# A nanobody against a DnaB-like N-terminal domain protein

The target is a DNA helicase DnaB-like N-terminal domain-containing protein from an unclassified member of the Acidobacteriota, possibly just one domain of it: MPTREEILATEAKVLQAMCAGTPEGTVWDQGMLLLGAYPFQDVIHQLIFDTLQEINTDLPAVIRQQLAARLTRKGFPAVDTEKFLAASVLAGEEAVALMKKLREWSRGEVRPDATVR

The binder is a 125-residue nanobody, which starts as: EVQLVESGGGLVQPGGSLRLSCAASGVTTSNSIMGWFRQAPGKGREFVATHDIYDGSVRTNYADSVKGRFTISRDNAGNSVYLQMNSLRAEDTAVYYCLFVSESPDGGFIRNYYWGQGTQVTVSS

Structure prediction before any mutation:
Amino acid sequence: MPTREEILATEAKVLQAMCAGTPEGTVWDQGMLLLGAYPFQDVIHQLIFDTLQEINTDLPAVIRQQLAARLTRKGFPAVDTEKFLAASVLAGEEAVALMKKLREWSRGEVRPDATVR
Amino acid sequence: EVQLVESGGGLVQPGGSLRLSCAASGVTTSNSIMGWFRQAPGKGREFVATHDIYDGSVRTNYADSVKGRFTISRDNAGNSVYLQMNSLRAEDTAVYYCLFVSESPDGGFIRNYYWGQGTQVTVSS
Repeated sequence: MPTREEILATEAKVLQAMCAGTPEGTVWDQGMLLLGAYPFQDVIHQLIFDTLQEINTDLPAVIRQQLAARLTRKGFPAVDTEKFLAASVLAGEEAVALMKKLREWSRGEVRPDATVR
Repeated sequence: EVQLVESGGGLVQPGGSLRLSCAASGVTTSNSIMGWFRQAPGKGREFVATHDIYDGSVRTNYADSVKGRFTISRDNAGNSVYLQMNSLRAEDTAVYYCLFVSESPDGGFIRNYYWGQGTQVTVSS
């Protein structure tokens, strides 16, 4: 079982890859599919993901343009967005593998948007 | 080899309906995710809907812009995903792409995810 510290570090890496892309290109779309119902452990991580859903684009330049402004409008001007907008060093397949790990680690948790009984 | 084939696109008036299909072959469907994305000319790709089979349970998620109008579903075998699109608007005009991701750690897949070729939806009066 992963530690909370390991979970939070993994969440940050995945969000960075979704926001800034990887050297091989965007993984934003895989993140939208894999993490749509994933319950982020860090409140700021969940807020960033929710904001990515609102922006709803795979274009890193648009995400960079809008992320801080949208967080400010939501009442969170102090979020350090630059660490998530820094270029990711993960390979694209590594980022997707980490997304799958987050889903596996959250196994059995109640998810807010679940529509299945 | 995984292959995804989309169909069902076309030209429709505002307020009309279309049903998209995506047939997957070469896949294992337990613990898998299928979904729809779309891209309009000159714009980035955007998320539309997800059908997620996780530990025998089904979860769906929708972009805010399509909630209440679009419904994602799968056939009983899980090989095909469908997108029922009602109350269509001009802003729904795009190429719609199917995506497949398996949760299996070792499922024999070459890549972590697979895309279809796209099907055009045009909403115009």

The site is largely helical. The target's L33 and L34 form a hydrophobic patch, with W28, D29, Q30 and M32 on the same helix, while another helix presents E93, V96, K100 and R103. The nanobody meets this surface with all three CDRs and with framework residues, some of which reach target loops around N56, D58 and T115.

Nothing here has been measured: the structures and all changes in binding are computed. In each round, a script makes substitutions in the incumbent, the best nanobody so far, and the variant is compared with it. Numbering runs sequentially along each chain and follows no antibody scheme.

## The outer reaches of CDR2 and CDR3

Round 1 combines V58G, G107S and R111L, and computed binding goes up. In CDR2, position 58 gives up a faint contact with the target's T115 and V116. In CDR3, position 107 has no stable contact either way, while L111 grazes the target's E93, where the arginine had no steady partner. These small changes do not explain the gain, and no one substitution can claim it. All three pass into the new incumbent.

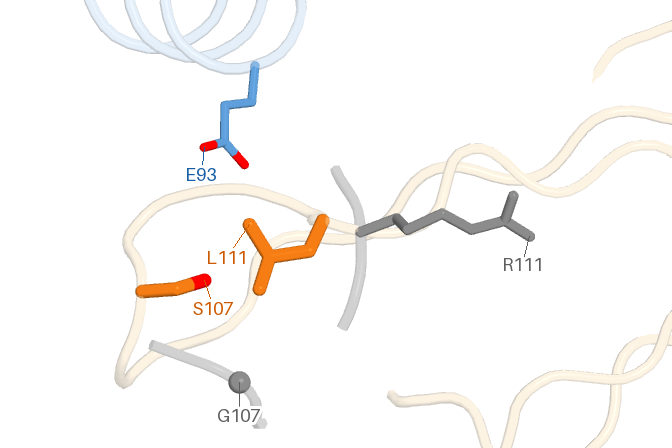
R111L and G107S with target E93, showing old side chains in gray, new ones in orange and target residues in blue. Only one of the repeated predictions is pictured each time, with dashes for its possible hydrogen bonds; the text follows the consensus of the predictions, so the two can differ.

Round 2 puts G108P into CDR3, with a negative predicted effect. The glycine's backbone hydrogen-bonds to the target's K100, whereas proline makes no lasting contact. The pose moves, bringing the nanobody's L111 against K100 and taking its W115 off the target's D29. Proline's ring probably restricts a backbone shape that glycine adopts easily, and G108 stays.

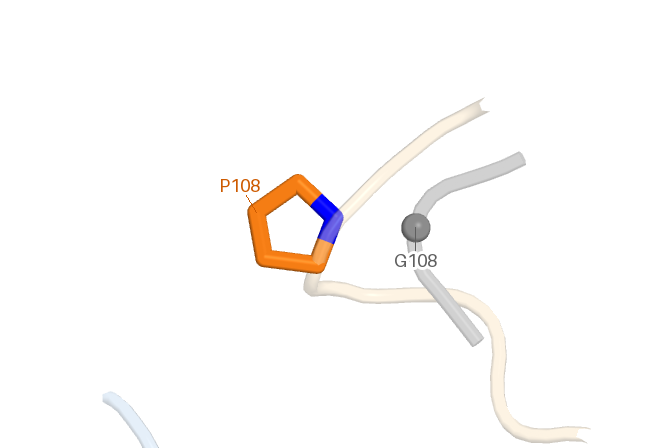
G108P, with the old binder laid onto the new pose and no target residue near enough to draw.

In round 3, R59V scores level with the incumbent. This CDR2 arginine lies near the target's R107, a like charge, and valine instead rests on the target's A37. Another like-charge pairing appears, though, between the nanobody's D64 and the target's E54. The changes may cancel, and the substitution is not kept.

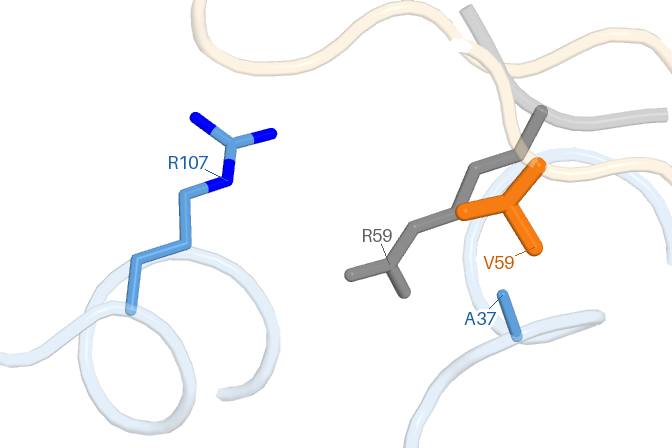
R59V beside target residues A37 and R107.

E103W, in round 4, leaves computed binding essentially unchanged. The CDR3 glutamate lies against the target's K100 but also near the acidic E104. Tryptophan trades that mixed setting for contact with the target's L34 and R103, apparently an even exchange, so the glutamate remains.

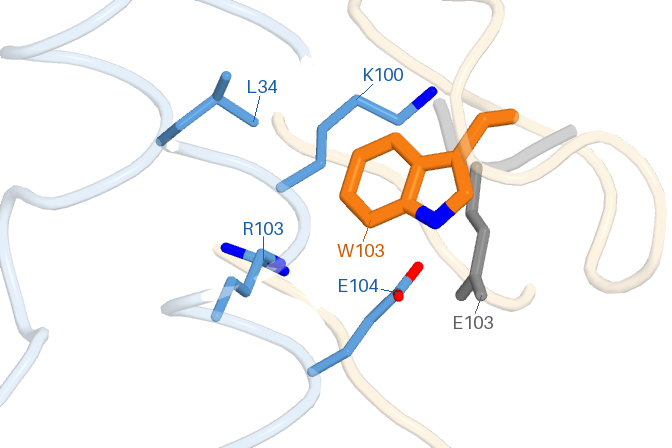
E103W among target residues L34, K100, R103 and E104.

## Over the target's leucine pair

Round 5 makes V101L in CDR3, and the variant scores above the incumbent. In this comparison valine reaches only the target's L33, while leucine covers both L33 and L34. The nanobody's Y113 also settles onto L33, although its I33 loses the target's R103. One extra carbon plausibly lets the side chain bury more of the hydrophobic patch. L101 is carried forward.

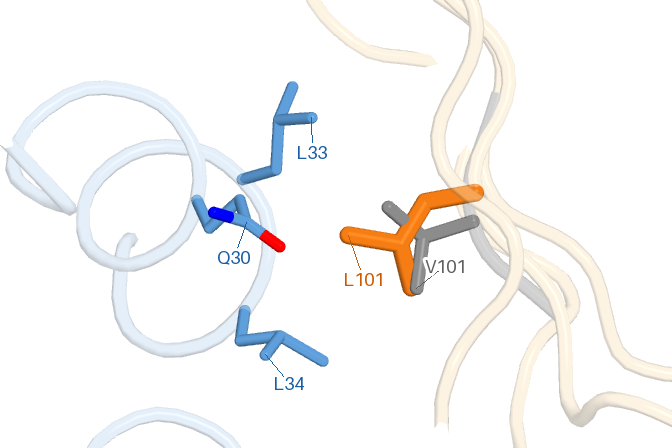
V101L with target residues Q30, L33 and L34.

Round 6 brings T50S, D55Q and L101F together, for a neutral predicted effect. Position 50 only brushes the target's L33 with either side chain, and Q55 swaps a salt bridge to the target's R103 for a slight touch on R107. F101 leaves L33 and spreads across the target's L34, V96 and K100, while the nanobody's E103 and G108 lose their hold on that lysine. There seems to be room for a ring, but this combination gains nothing and is dropped.

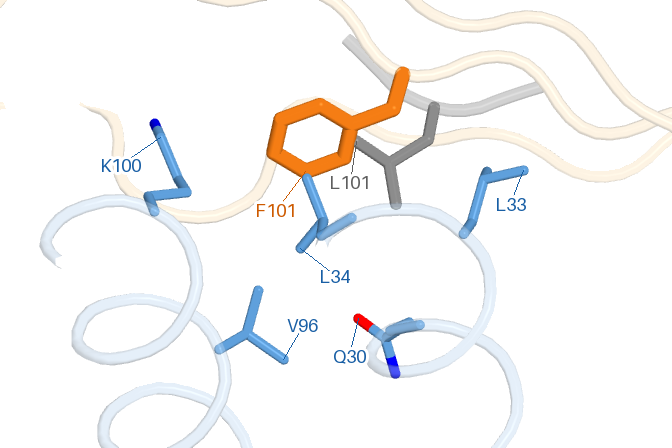
L101F with target residues Q30, L33, L34, V96 and K100.

With Y113F in round 7, computed binding goes down. This CDR3 tyrosine hydrogen-bonds to the target's D29 and lies against D29, Q30 and L33. Phenylalanine keeps Q30 and L33 but loses the aspartate. The pose changes too, and the nanobody's G108 and L111 lose the target's K100 and V96, respectively. Since only a hydroxyl has been removed, that group probably helps seat the loop. The tyrosine is retained.

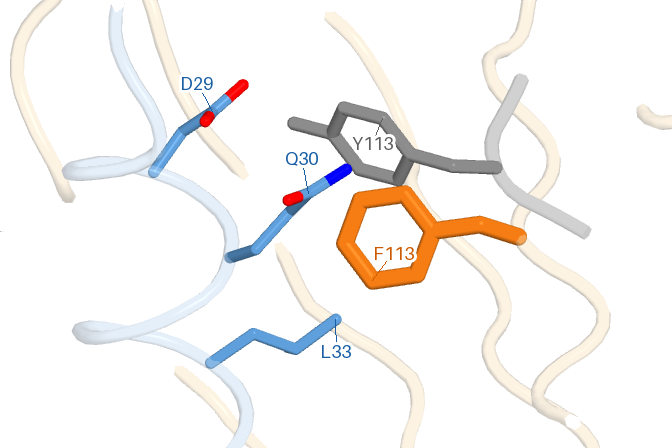
Y113F against target residues D29, Q30 and L33.

## CDR1 and CDR2 beside the target's R103

Round 8 introduces D52Y in CDR2 and scores far below the incumbent. The aspartate forms a salt bridge with the target's R103. Tyrosine lies against R103 and A37, but the nanobody shifts and its Y113 comes off the target's L33. Lost charge pairing and added bulk may both contribute, and the variant is discarded.

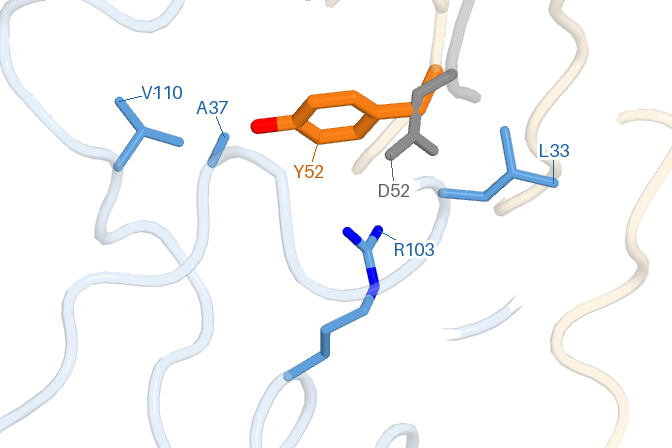
D52Y with target residues L33, A37, R103 and V110.

In round 9, I33N, T50I and R59G together have a strongly negative predicted effect. The CDR1 isoleucine covers the target's L33 and L34; asparagine gives up L34 while hydrogen-bonding to R103 and the backbone of L33. I50 presses on the target's L33 and G36, and G59 loses the contacts that the arginine now makes with the target's V110 and V116. As the pose moves, the nanobody's F37 and L111 also leave the leucine patch. Polar bonds may be a poor trade for hydrophobic cover, but the blame cannot be divided, and none of the three is kept.

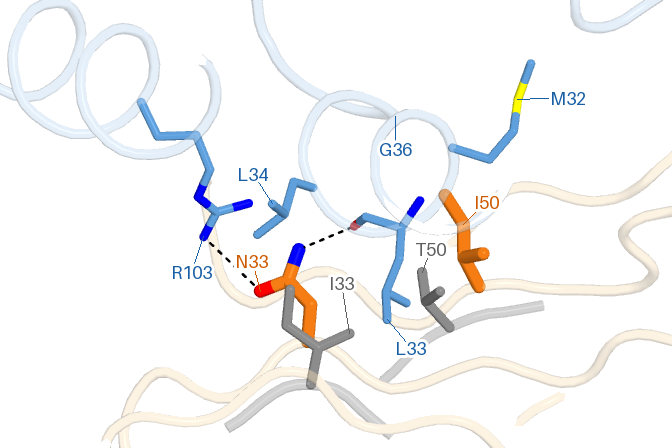
I33N and T50I with target residues M32, L33, L34, G36 and R103.

## Along the target's E93–E104 helix

I110R, in round 10, moves computed binding neither up nor down. Both side chains merely skim the target's E93. An arginine near a glutamate might suggest a salt bridge, but none is modelled, and the incumbent stands.

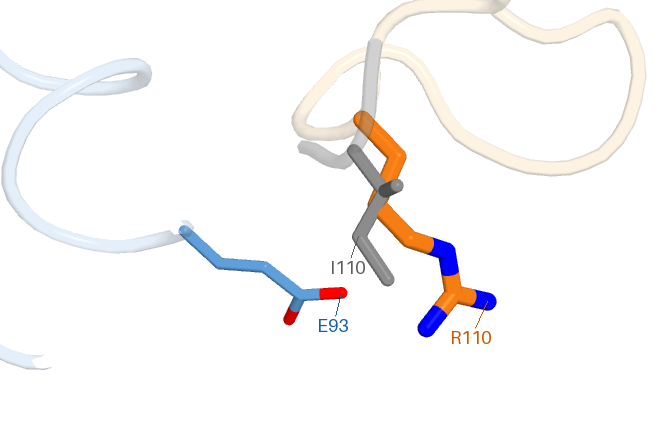
I110R near target residue E93.

Round 11 tries I110N, which scores on a par with the incumbent and is not adopted. Asparagine has the same marginal contact with the target's E93. Elsewhere, the nanobody's E46, G108 and L111 lose the target's N56, K100 and L34, respectively, at no evident cost. With hydrophobic, charged and polar residues faring alike, position 110 probably contributes little.

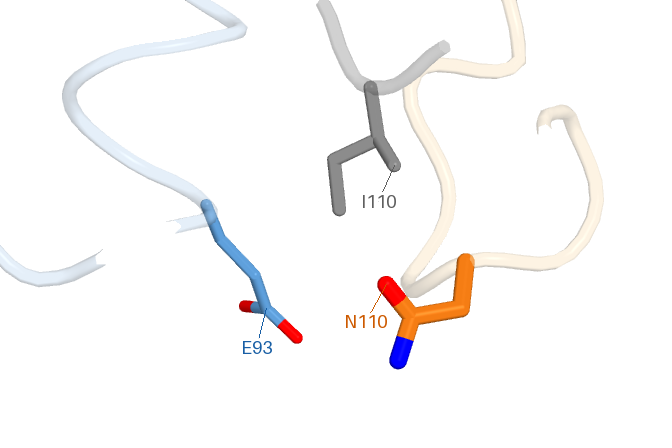
I110N near target E93, with the old binder laid onto the new pose.

For D55H in round 12, the predicted effect is neutral. Histidine gives up the salt bridge to the target's R103 and only grazes E104, while the nanobody's Y54 gains a backbone hydrogen bond to R103. D55 stays, although this round and round 6 suggest that its charge is dispensable.

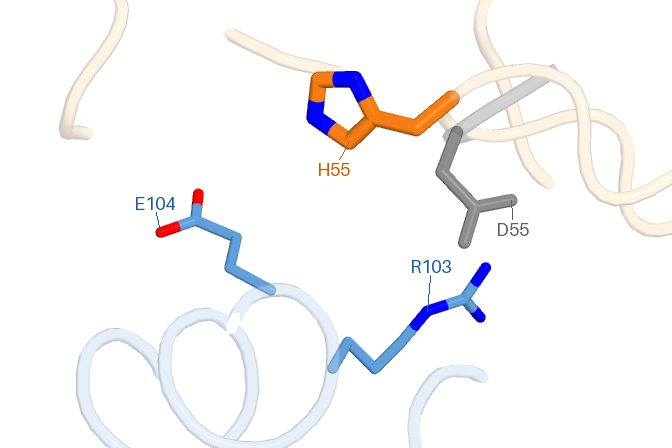
D55H beside target residues R103 and E104.

Round 13 restores three starting residues with G58V, L101V and L111R, and computed binding falls. Position 58 trades a faint contact with the target's R117 for one with T115. V101 touches only L34 of the target's leucine pair, and R111 loses the packing that L111 now makes on L34 and V96. The pose shifts, and the nanobody's E103 and G108 release the target's K100. Reduced hydrophobic cover is a likely cause, though only position 101 has been tested alone. The incumbent keeps G58, L101 and L111.

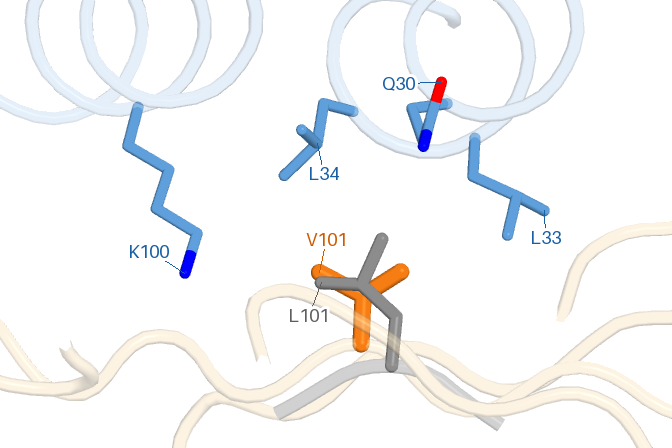
L101V with target residues Q30, L33, L34 and K100.

## CDR2 and the neighboring core

Round 14 combines H51S, D52I and L99V, and scores about even with the incumbent. Position 51 has no steady target contact before or after, and V99 rests on the target's L33 as the leucine does. I52 loses the salt bridge, only brushing the target's L33 and R103, but the nanobody's E103 switches its own salt bridge from the target's K100 to R103. That may compensate, so this does not show that D52I is harmless alone. The set is not kept.

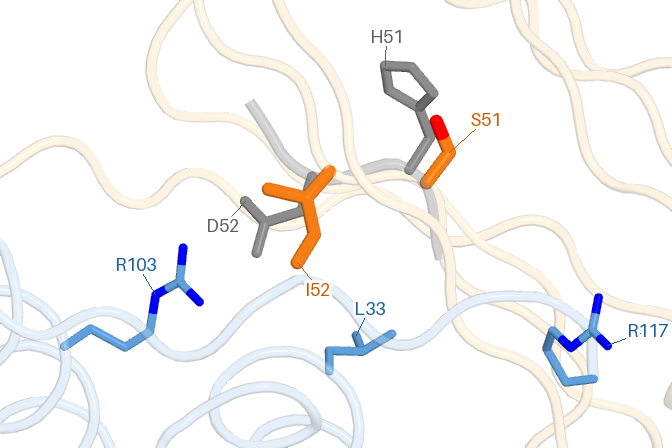
D52I and H51S with target residues L33, R103 and R117.

In round 15, D52R sends computed binding sharply down. The complex can no longer be modelled with confidence, so there are no new contacts to interpret. A long, positive side chain replacing a partner of the target's R103 would be expected to repel it and perhaps crowd it. The aspartate stays.

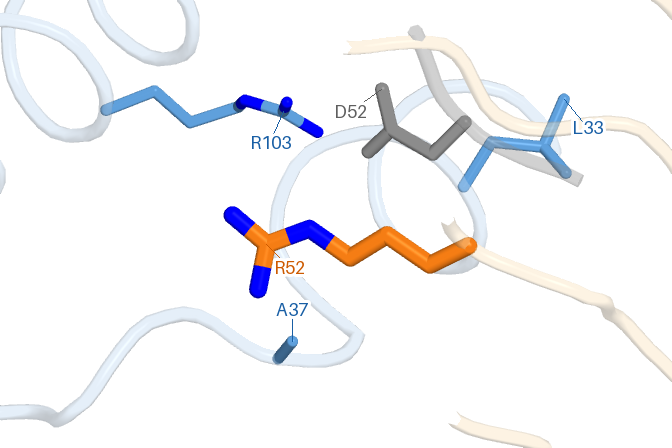
D52R with target residues L33, A37 and R103.

Round 16, with I33W, D52E and L101A, scores far below the incumbent. W33 still covers the target's L33 and L34, adding contact with R103 and a hydrogen bond to the L33 backbone, and E52 preserves the salt bridge to R103. A101, however, hardly reaches the patch. The nanobody's F37 also leaves the target's L33, and its R45 stops packing against the target's D58. Shrinking position 101 is a plausible cause, as is crowding by the two larger residues. All three are rejected.

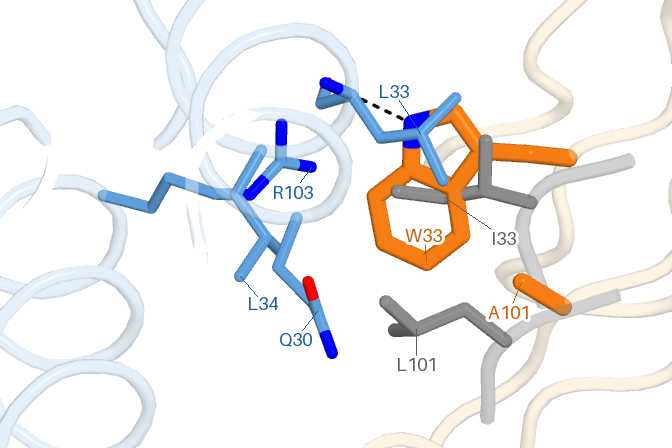
I33W and L101A with target residues Q30, L33, L34 and R103.

The predicted effect of T50W, L111A and Y113K in round 17 is negative. W50 lies on the target's G36 instead of brushing L33, and A111 exchanges the target's L34 and V96 for Q30. K113 forms a salt bridge with the target's D29 but abandons Q30 and L33, and the pose moves. The new charge pair apparently cannot make up for the combined disturbance, so the incumbent is unchanged.

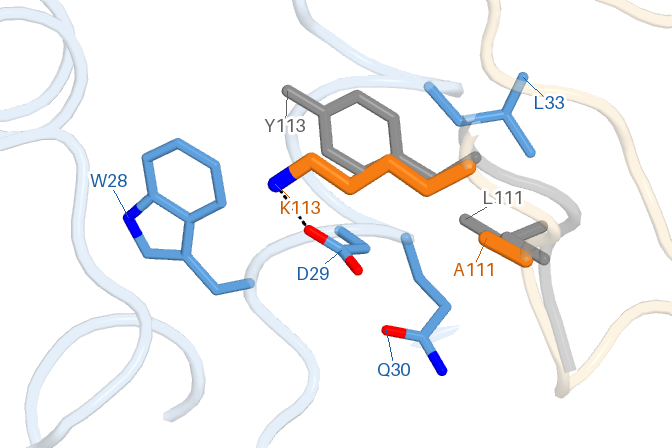
Y113K and L111A with target residues W28, D29, Q30 and L33, the old binder laid onto the new pose.

Round 18 makes D52N, and computed binding drops steeply. Asparagine is nearly the same size as aspartate but uncharged, and it scarcely contacts the target's R103. The nanobody's Y113 also stops packing on the target's D29 and L33. This is the cleanest evidence that the charge matters, unless something else compensates, as may happen in round 14. D52 is retained.

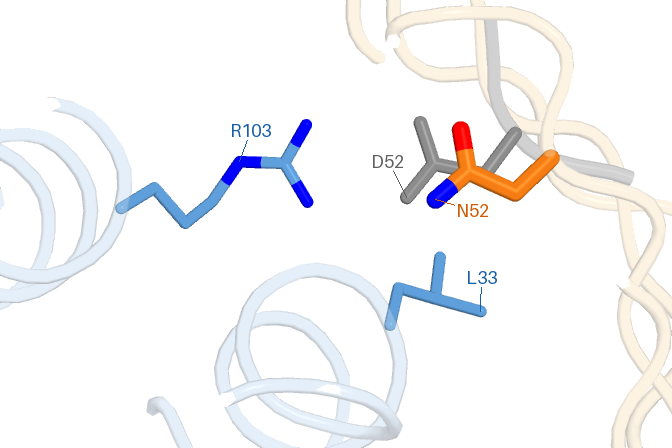
D52N with target residues L33 and R103.

## What the target asks of a binder

The best design is the incumbent from round 5, carrying V58G, V101L, G107S and R111L. It scores far above the starting nanobody, and its interface is predicted with confidence.

Its sequence is: EVQLVESGGGLVQPGGSLRLSCAASGVTTSNSIMGWFRQAPGKGREFVATHDIYDGSGRTNYADSVKGRFTISRDNAGNSVYLQMNSLRAEDTAVYYCLFLSESPDSGFILNYYWGQGTQVTVSS

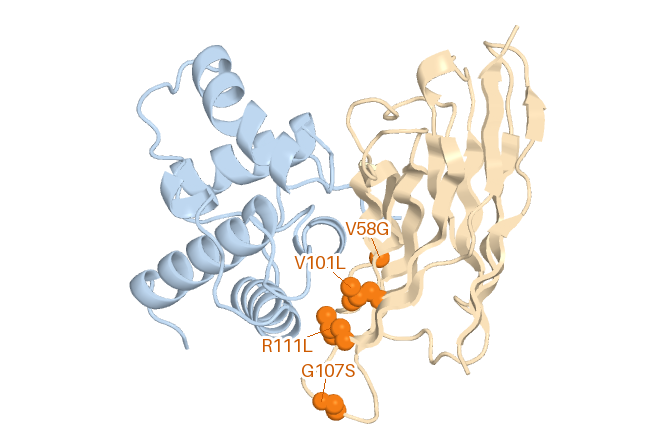
The whole final complex, with the target in pale blue, the binder in pale orange and side chains that differ from the start as orange spheres.

The predictions favor hydrophobic cover of the target's L33 and L34, supplied by the nanobody's I33, F37, L99, L101 and L111. Leucine at 101 has the clearest support, while changes at 33 and 111 are tested only in combinations. Beside that patch, the models prefer tyrosine at 113, with its hydroxyl available to the target's D29, aspartate at 52 facing the target's R103, and glycine over proline at 108. The framework's R45 pairs with the target's D29 and D58, but is never varied.

Nanobody positions 55, 59, 103 and 110 accept the single substitutions tried without predicted gain. The predictions argue against an uncompensated loss or reversal of charge at 52, removing the hydroxyl at 113, and combinations that put shorter or more polar side chains over the target's leucine pair.